Substitutions in a nanobody designed against a streptococcal SMI1/KNR4 family protein

The target was an SMI1/KNR4 family protein from Streptococcus, or possibly one domain of it: MSKISDELKLISGLEATKGANDEQILKAQNKLTIKFSTDYIDYLREFGVVNFFGTEWQGLNGPEYLNVVKSTLEARETYPDFPVNMFILEDLGFDGILILLDTNGSVFEWQYGSCKKLYSNMSEYLKECVARKE

The starting nanobody, numbered sequentially along its chain, was: EVQLVESGGGLVQAGGSLRLSCVASGIILSSRIMAWYRQPPGNERDWVATIRGDRLDYADSVKGRFTVSRDNAKNTLYLQMNSLEPEDTATYYCWDFRSRIWGQGTLVTVSS

The two are predicted to dock like this:
Amino acid sequence: MSKISDELKLISGLEATKGANDEQILKAQNKLTIKFSTDYIDYLREFGVVNFFGTEWQGLNGPEYLNVVKSTLEARETYPDFPVNMFILEDLGFDGILILLDTNGSVFEWQYGSCKKLYSNMSEYLKECVARKE
Amino acid sequence: EVQLVESGGGLVQAGGSLRLSCVASGIILSSRIMAWYRQPPGNERDWVATIRGDRLDYADSVKGRFTVSRDNAKNTLYLQMNSLEPEDTATYYCWDFRSRIWGQGTLVTVSS
Repeated sequence: MSKISDELKLISGLEATKGANDEQILKAQNKLTIKFSTDYIDYLREFGVVNFFGTEWQGLNGPEYLNVVKSTLEARETYPDFPVNMFILEDLGFDGILILLDTNGSVFEWQYGSCKKLYSNMSEYLKECVARKE
Repeated sequence: EVQLVESGGGLVQAGGSLRLSCVASGIILSSRIMAWYRQPPGNERDWVATIRGDRLDYADSVKGRFTVSRDNAKNTLYLQMNSLEPEDTATYYCWDFRSRIWGQGTLVTVSS
């Protein structure tokens, strides 16, 4: 199975911040009191945050609206039933839909208390994001 | 080849102001998402500000004191830093989201 960072590198016109180091990643996990999945750590180390085809994945070392720690803590504060063992990968900006990851790298759709598993890993979700290309 | 050259750093007293420049070559700055980062002595590089079209985003520690802008005719990114504090002491770098390169940086030292 390819690393998610290698799959992202194949995207034409990918935009990204600087990658996060291990200290920054550890600090983020401590603030959220969860462990990131292996794929998400690989992503953070390489890119921090990515932007492509109308897709913006949250991470580190970028603007605050794409900061995974800030966004996830705000969601926990806003929604009493927000899953404590998950964090935000993407805010779709539509009807309150958030794309979440758990500690195993499974991908979920969260909307107003409804939580539905979509994919078993980020690579499967990436295929959906790539399909957004015009 | 893409190059980013930062300048305008120096020694300034607390409460003072400084304007940093980042001159770009090999890219059209107005078509890019650009950012400023800073590296305090003995620390990692931290995000400071991002400009994307007309959208400006700032780290909480600099909001209201720093302003990012650009001059498209000069292909130059600016960081206006006001009300400087000793904690703003760092080497400042600009960053292009597409090419993902660093310039050499420009040192800002804020004395109390």

All structures and binding effects described here were computed, and experiments would be needed to confirm them.

The first trial made the substitution F97A in the nanobody's CDR3. Phe97 lay against Glu15, Ala16 and Thr17 in a target loop and formed a backbone hydrogen bond with Ala16. The variant scored below the starting design, which remained the baseline. No reliable bound arrangement was predicted, suggesting that in this setting the ring supplied packing that a methyl group could not replace.

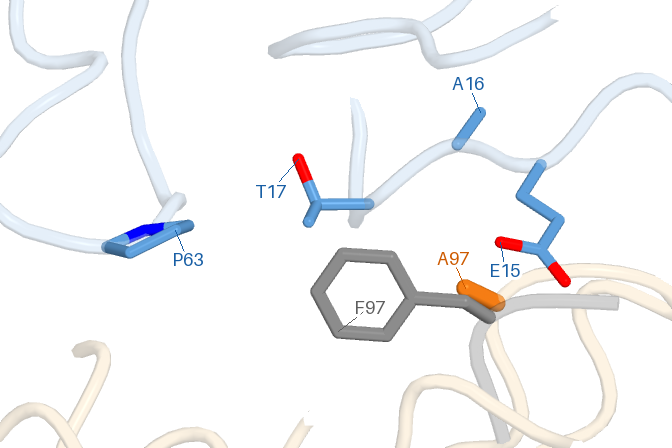
F97A is shown with the old side chain in gray, the new one in orange, and target residues Glu15, Ala16, Thr17 and Pro63 in blue. These views use one predicted model apiece and draw its polar contacts as dashes; some don't hold up in repeat predictions, and the text doesn't count them.

Trial 2 tested W95S, also in CDR3. Trp95 hydrogen-bonded to the backbone of target Ala16 and rested against Thr17 and Lys18. Predicted binding was reduced, and the substitution was dropped. The variant could not be placed on the target with confidence. Serine can donate a hydrogen bond, but it probably lacked the reach and broad surface of the indole ring.

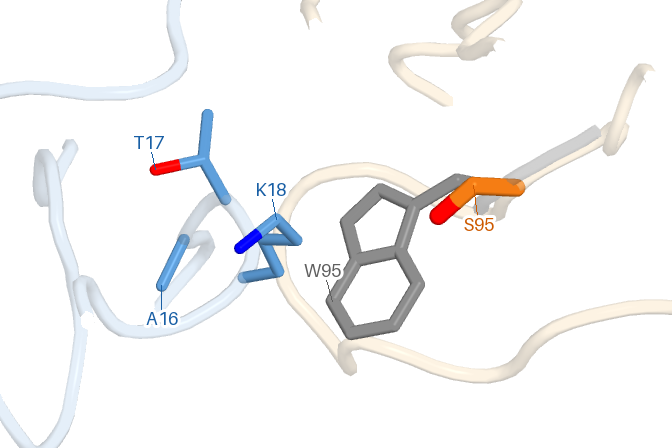
W95S is overlaid on the baseline pose beside target Ala16, Thr17 and Lys18.

In trial 3, W95T replaced the same tryptophan, with its contacts from target Ala16 to Lys18, by threonine. This variant also scored below the baseline and was set aside. Its position on the target was uncertain, so the extra methyl group evidently did not make up for the missing ring.

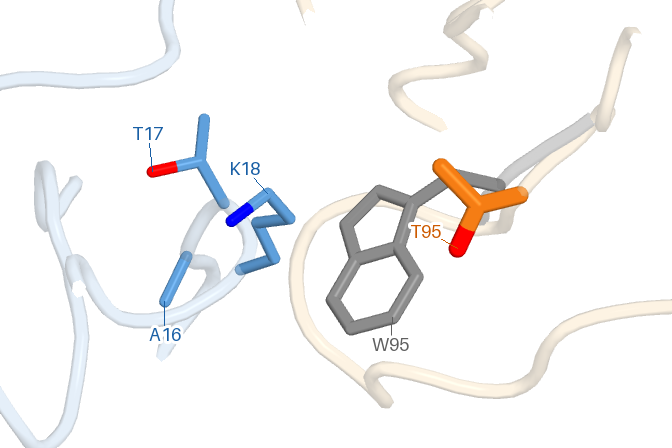
W95T is overlaid on the baseline pose with target Ala16, Thr17 and Lys18.

Trial 4 introduced R52K in CDR2, where Arg52 formed a salt bridge with Glu56 on a target strand. Predicted binding improved, and the variant became the baseline. Lys52 made the same salt bridge, so the contacts alone did not explain the gain. Its compact amino group may have fitted more easily than arginine's wide guanidinium group.

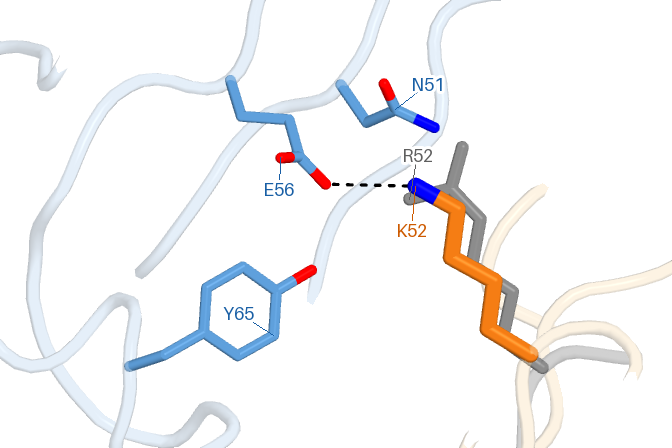
R52K is shown with target Asn51, Glu56 and Tyr65.

Trial 5 combined K52E/R55Y/R100Y. In CDR2, Lys52 paired with target Glu56 and Arg55 lay against Tyr65, while Arg100 in CDR3 touched Ala16 and Phe47. The combination scored far below the baseline and was discarded. No dependable complex emerged. Glu52 would be expected to repel target Glu56, and the binder had lost positive charge facing an acidic surface, but the blame could not be assigned to any one substitution.

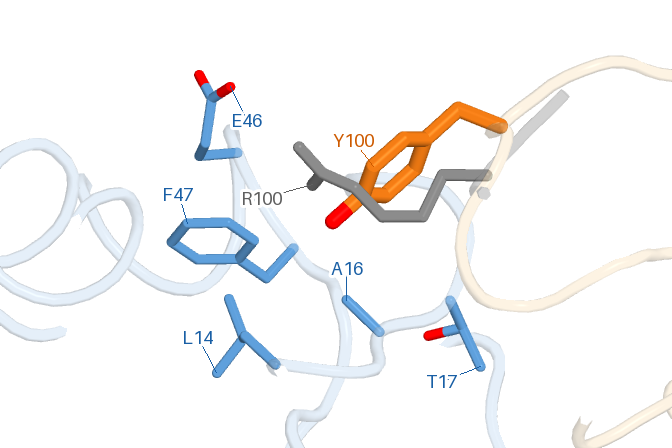
R100Y is shown with target Leu14, Ala16, Thr17, Glu46 and Phe47.

Trial 6 made the substitutions I33F/R55Q/F97A. Ile33 in CDR1 touched target Glu15, Arg55 rested on Tyr65, and Phe97 covered Glu15 through Thr17. The variant scored above the baseline, and all three substitutions were carried forward with Lys52. Phe33 packed against Glu15, while Gln55 only grazed Tyr65. Ala97 kept the Glu15 contact and the backbone hydrogen bond to Ala16. Elsewhere, the binder's Tyr37 gained a hydrogen bond to the backbone of target Lys18, while Trp95 lost its packing against Lys18 and Arg100 its packing against Ala16.

Since F97A alone had reduced predicted binding, its effect apparently depended on the surrounding sequence. Positions 33 and 97 both bordered target Glu15, so a ring gained at one may have compensated for a ring lost at the other. This trial could not separate the individual contributions.

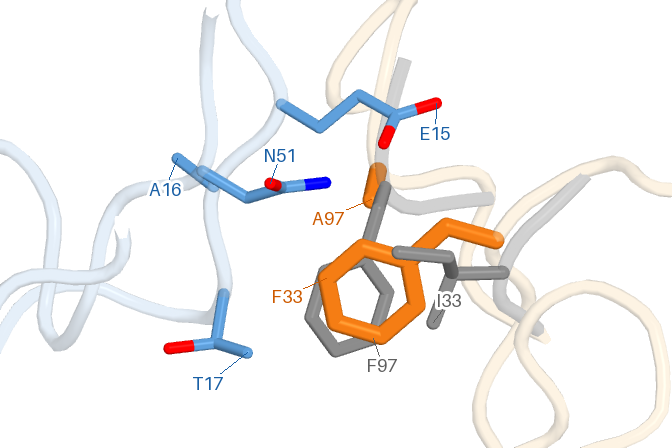
F97A and I33F are shown with target Glu15, Ala16, Thr17 and Asn51.

In trial 7, F33N exchanged the ring lying against target Glu15 for a small polar amide. Predicted binding was greatly reduced, and Phe33 was retained. The variant had no well-defined placement on the target, probably because asparagine offered too little surface to pack against the glutamate's carbon chain.

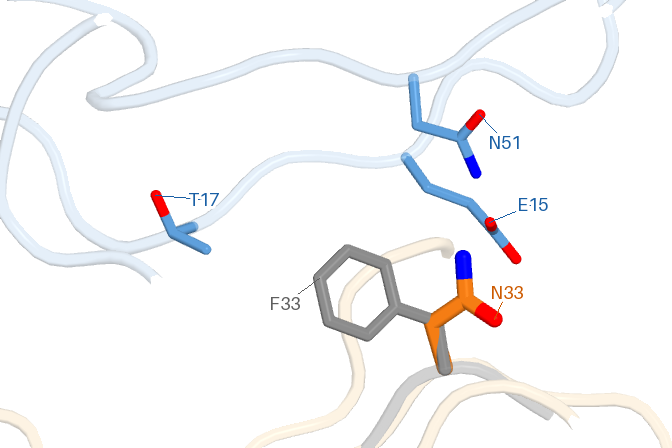
F33N is overlaid on the baseline pose near target Glu15, Thr17 and Asn51.

Trial 8 tested A97Y. Ala97 touched target Glu15 and was hydrogen-bonded, backbone to backbone, with Ala16. The variant scored far below the baseline and was not kept. Tyr97 preserved those interactions and also reached Thr17. The binder's Arg100 gained contacts with Ala16 and the Thr17 backbone, and its Asp60 made a backbone hydrogen bond to Glu64. However, framework residues Tyr37 and Arg45 lost their hold on target Lys18. With Phe33 already present, a second ring may have shifted the nanobody, exchanging useful contacts for less useful ones.

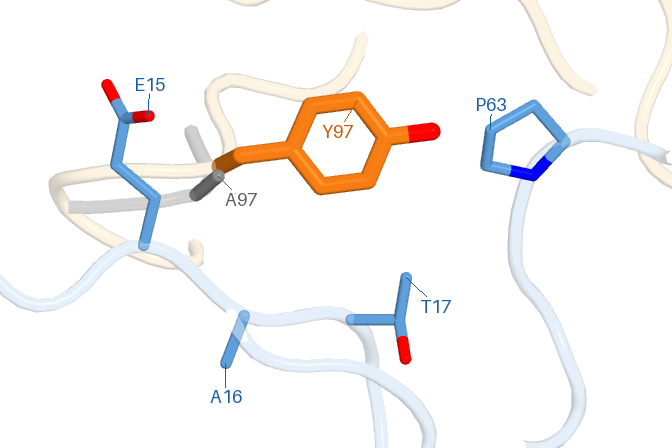
A97Y is shown with target Glu15, Ala16, Thr17 and Pro63.

Trial 9 applied K52R, returning arginine to the position where lysine paired with target Glu56. Predicted binding was sharply reduced, so Lys52 stayed. Arg52 maintained the salt bridge and even added a hydrogen bond to target Tyr65, which left the drop unexplained by the contacts. The result nevertheless agreed with trial 4: lysine was preferred in both backgrounds, perhaps for its shape, since the charge was the same.

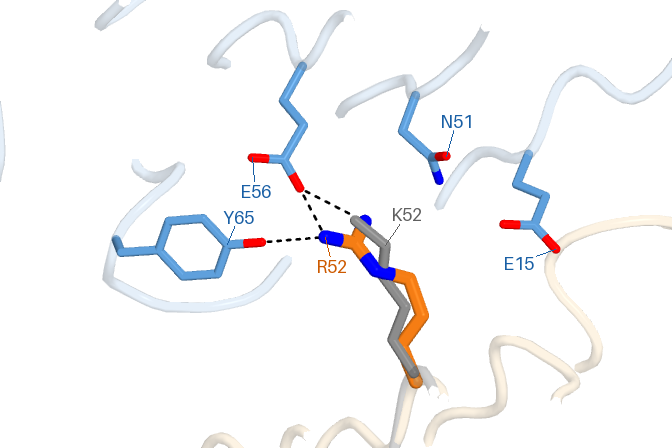
K52R is shown with target Glu15, Asn51, Glu56 and Tyr65.

Trial 10 examined R100Y by itself. Arg100 reached a target helix, where it formed a salt bridge with Glu46, hydrogen-bonded to that residue's backbone and lay against Phe47. The variant scored well below the baseline and was discarded. Its binding mode was unresolved. Tyrosine might pack against a phenylalanine, but it had no positive charge to offer Glu46.

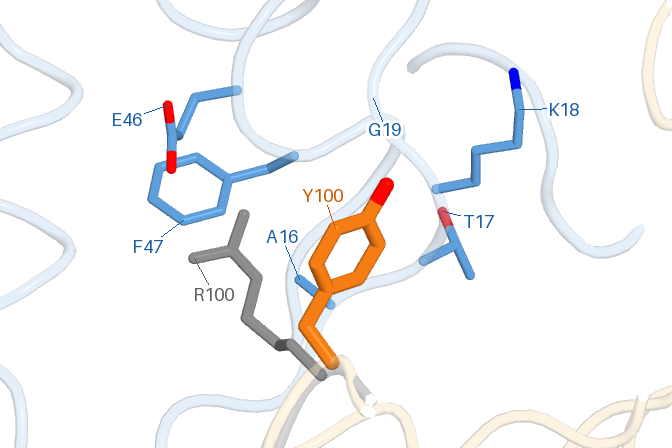
R100Y is overlaid on the baseline pose with target Ala16, Thr17, Lys18, Glu46 and Phe47.

In trial 11, A97K lengthened and charged the small residue that sat against target Glu15 and bonded to the Ala16 backbone. A large reduction in predicted binding followed, and Ala97 was kept. No trustworthy complex was obtained. Although a nearby glutamate might seem to invite lysine, the long side chain probably had too little room beside Phe33, and partly burying its charge would be costly.

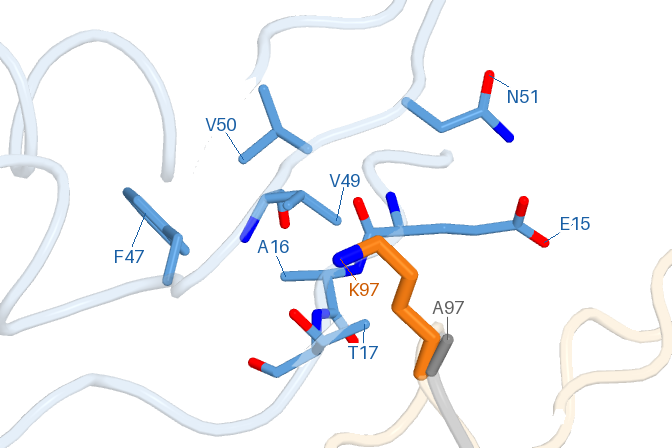
A97K is overlaid on the baseline pose with target Glu15, Ala16, Thr17, Phe47 and Asn51.

Trial 12 made the substitution D57H in CDR2, where Asp57 rested against Pro63 and Tyr65 of another target loop. The variant scored below the baseline, and the aspartate remained. His57 touched the same residues, so the contacts gave no clear reason for the difference. The bulkier ring may simply have fitted less well.

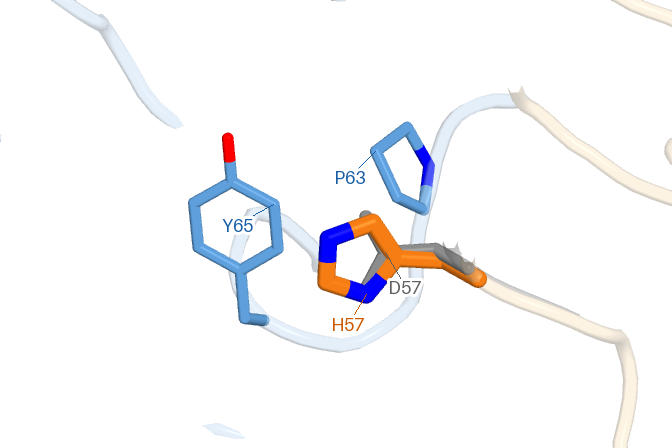
D57H is shown with target Pro63 and Tyr65.

Trial 13 tested F33R, replacing the aromatic contact with target Glu15 by a positively charged side chain. Predicted binding was strongly reduced, and the baseline was unchanged. The variant found no convincing position on the target. Any attraction to Glu15 apparently failed to offset the loss of a rigid, nonpolar surface.

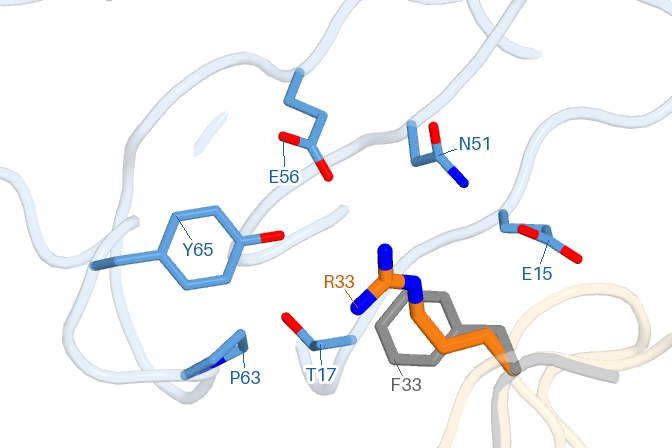
F33R is overlaid on the baseline pose with target Glu15, Thr17, Asn51, Glu56 and Tyr65.

Trial 14 introduced R100I at the arginine that engaged target Glu46 and Phe47. This variant scored far below the baseline and was dropped. Its placement was again uncertain. Isoleucine could form neither the salt bridge nor the side-chain hydrogen bond, and together with R100Y this suggested that packing on Phe47 was not enough.

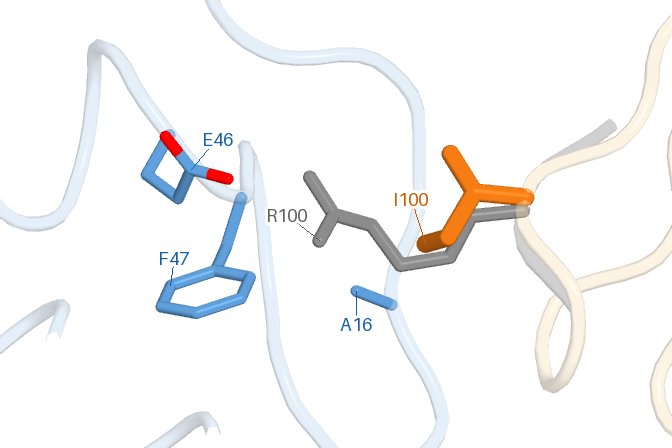
R100I is overlaid on the baseline pose beside target Ala16, Glu46 and Phe47.

In trial 15, K52G removed the side chain that paired with target Glu56. Predicted binding was much reduced, and lysine was retained. No reliable bound structure was found. Loss of the salt bridge was a likely cause, although glycine could also have made CDR2 more flexible.

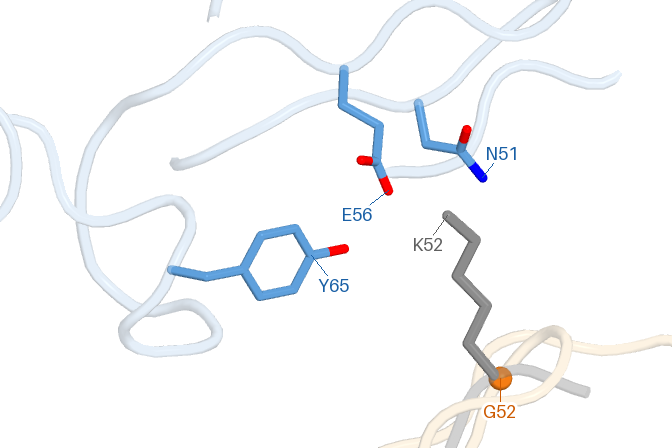
K52G is overlaid on the baseline pose with target Asn51, Glu56 and Tyr65.

Trial 16 tested F33L, which kept a hydrophobic residue where Phe33 met target Glu15. The variant scored far below the baseline, so phenylalanine stayed. Leucine gave no well-supported complex, implying that hydrophobicity alone was insufficient. Trial 1, which paired Ile33 with Ala97, fitted the same interpretation: with alanine at 97, position 33 seemed to need the size or flatness of a ring.

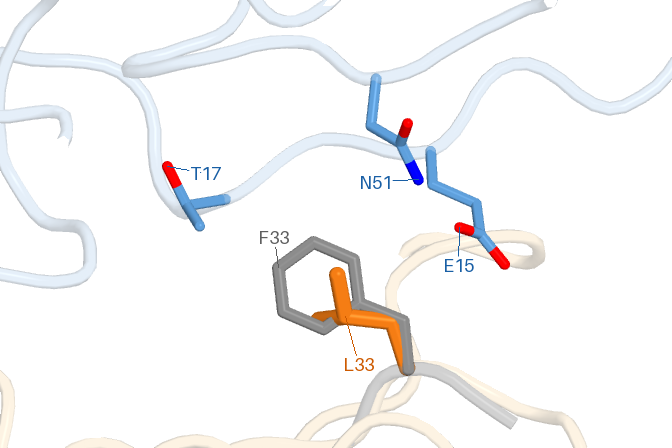
F33L is overlaid on the baseline pose near target Glu15, Thr17 and Asn51.

Trial 17 made the substitution A59R in CDR2, where Ala59 had no consistent contact with the target. Predicted binding improved, and the variant became the baseline. Arg59 only brushed target Glu64, so direct contact explained little. Its charge may have complemented that glutamate and softened the repulsion from the binder's neighboring Asp60.

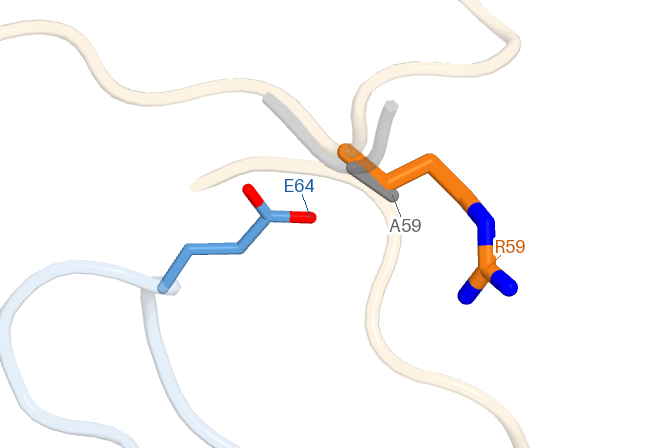
A59R is shown with target Glu64.

The best design overall carried I33F/R52K/R55Q/A59R/F97A. It scored far above the starting nanobody and had a confidently predicted interface. Its sequence was: EVQLVESGGGLVQAGGSLRLSCVASGIILSSRFMAWYRQPPGNERDWVATIKGDQLDYRDSVKGRFTVSRDNAKNTLYLQMNSLEPEDTATYYCWDARSRIWGQGTLVTVSS

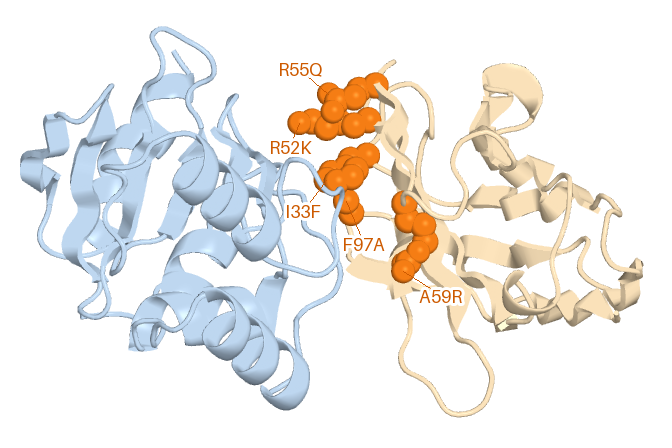
The whole final complex is shown with the target in pale blue, the nanobody in pale orange, and side chains that differ from the start as orange spheres.

Taken together, the predictions favored a binder that fitted closely along the target loop from Gly13 to Lys18. In the final model, Trp95 covered Ala16 through Lys18 and hydrogen-bonded to the Ala16 backbone, Ala97 added a backbone hydrogen bond, and Arg98 formed a salt bridge with Glu15. Phe33 packed against Glu15 and Asn51. The preferred pattern was a large indole at 95, an aromatic ring at 33 and, alongside that ring, a small residue at 97. Framework residues Tyr37, Arg45 and Trp102 packed on target Lys18, although they were never varied.

Around this core, the predictions favored particular positive side chains facing the target's glutamates: lysine at 52 for Glu56, arginine at 100 for Glu46 and its neighbor Phe47, and arginine at 59 near Glu64. The target loop from Gly62 to Tyr65 was met by the binder's Trp47, Asp57 and Gln55, the last of which was never tested alone.

The changes to avoid, by these predictions, were small polar residues at 95, asparagine, arginine or leucine at 33, tyrosine or lysine at 97 alongside Phe33, histidine at 57, and loss of the positive charge at 52 or 100. Even arginine was a poor replacement for Lys52, so a matching charge appeared to serve best when the side chain's shape also suited the site.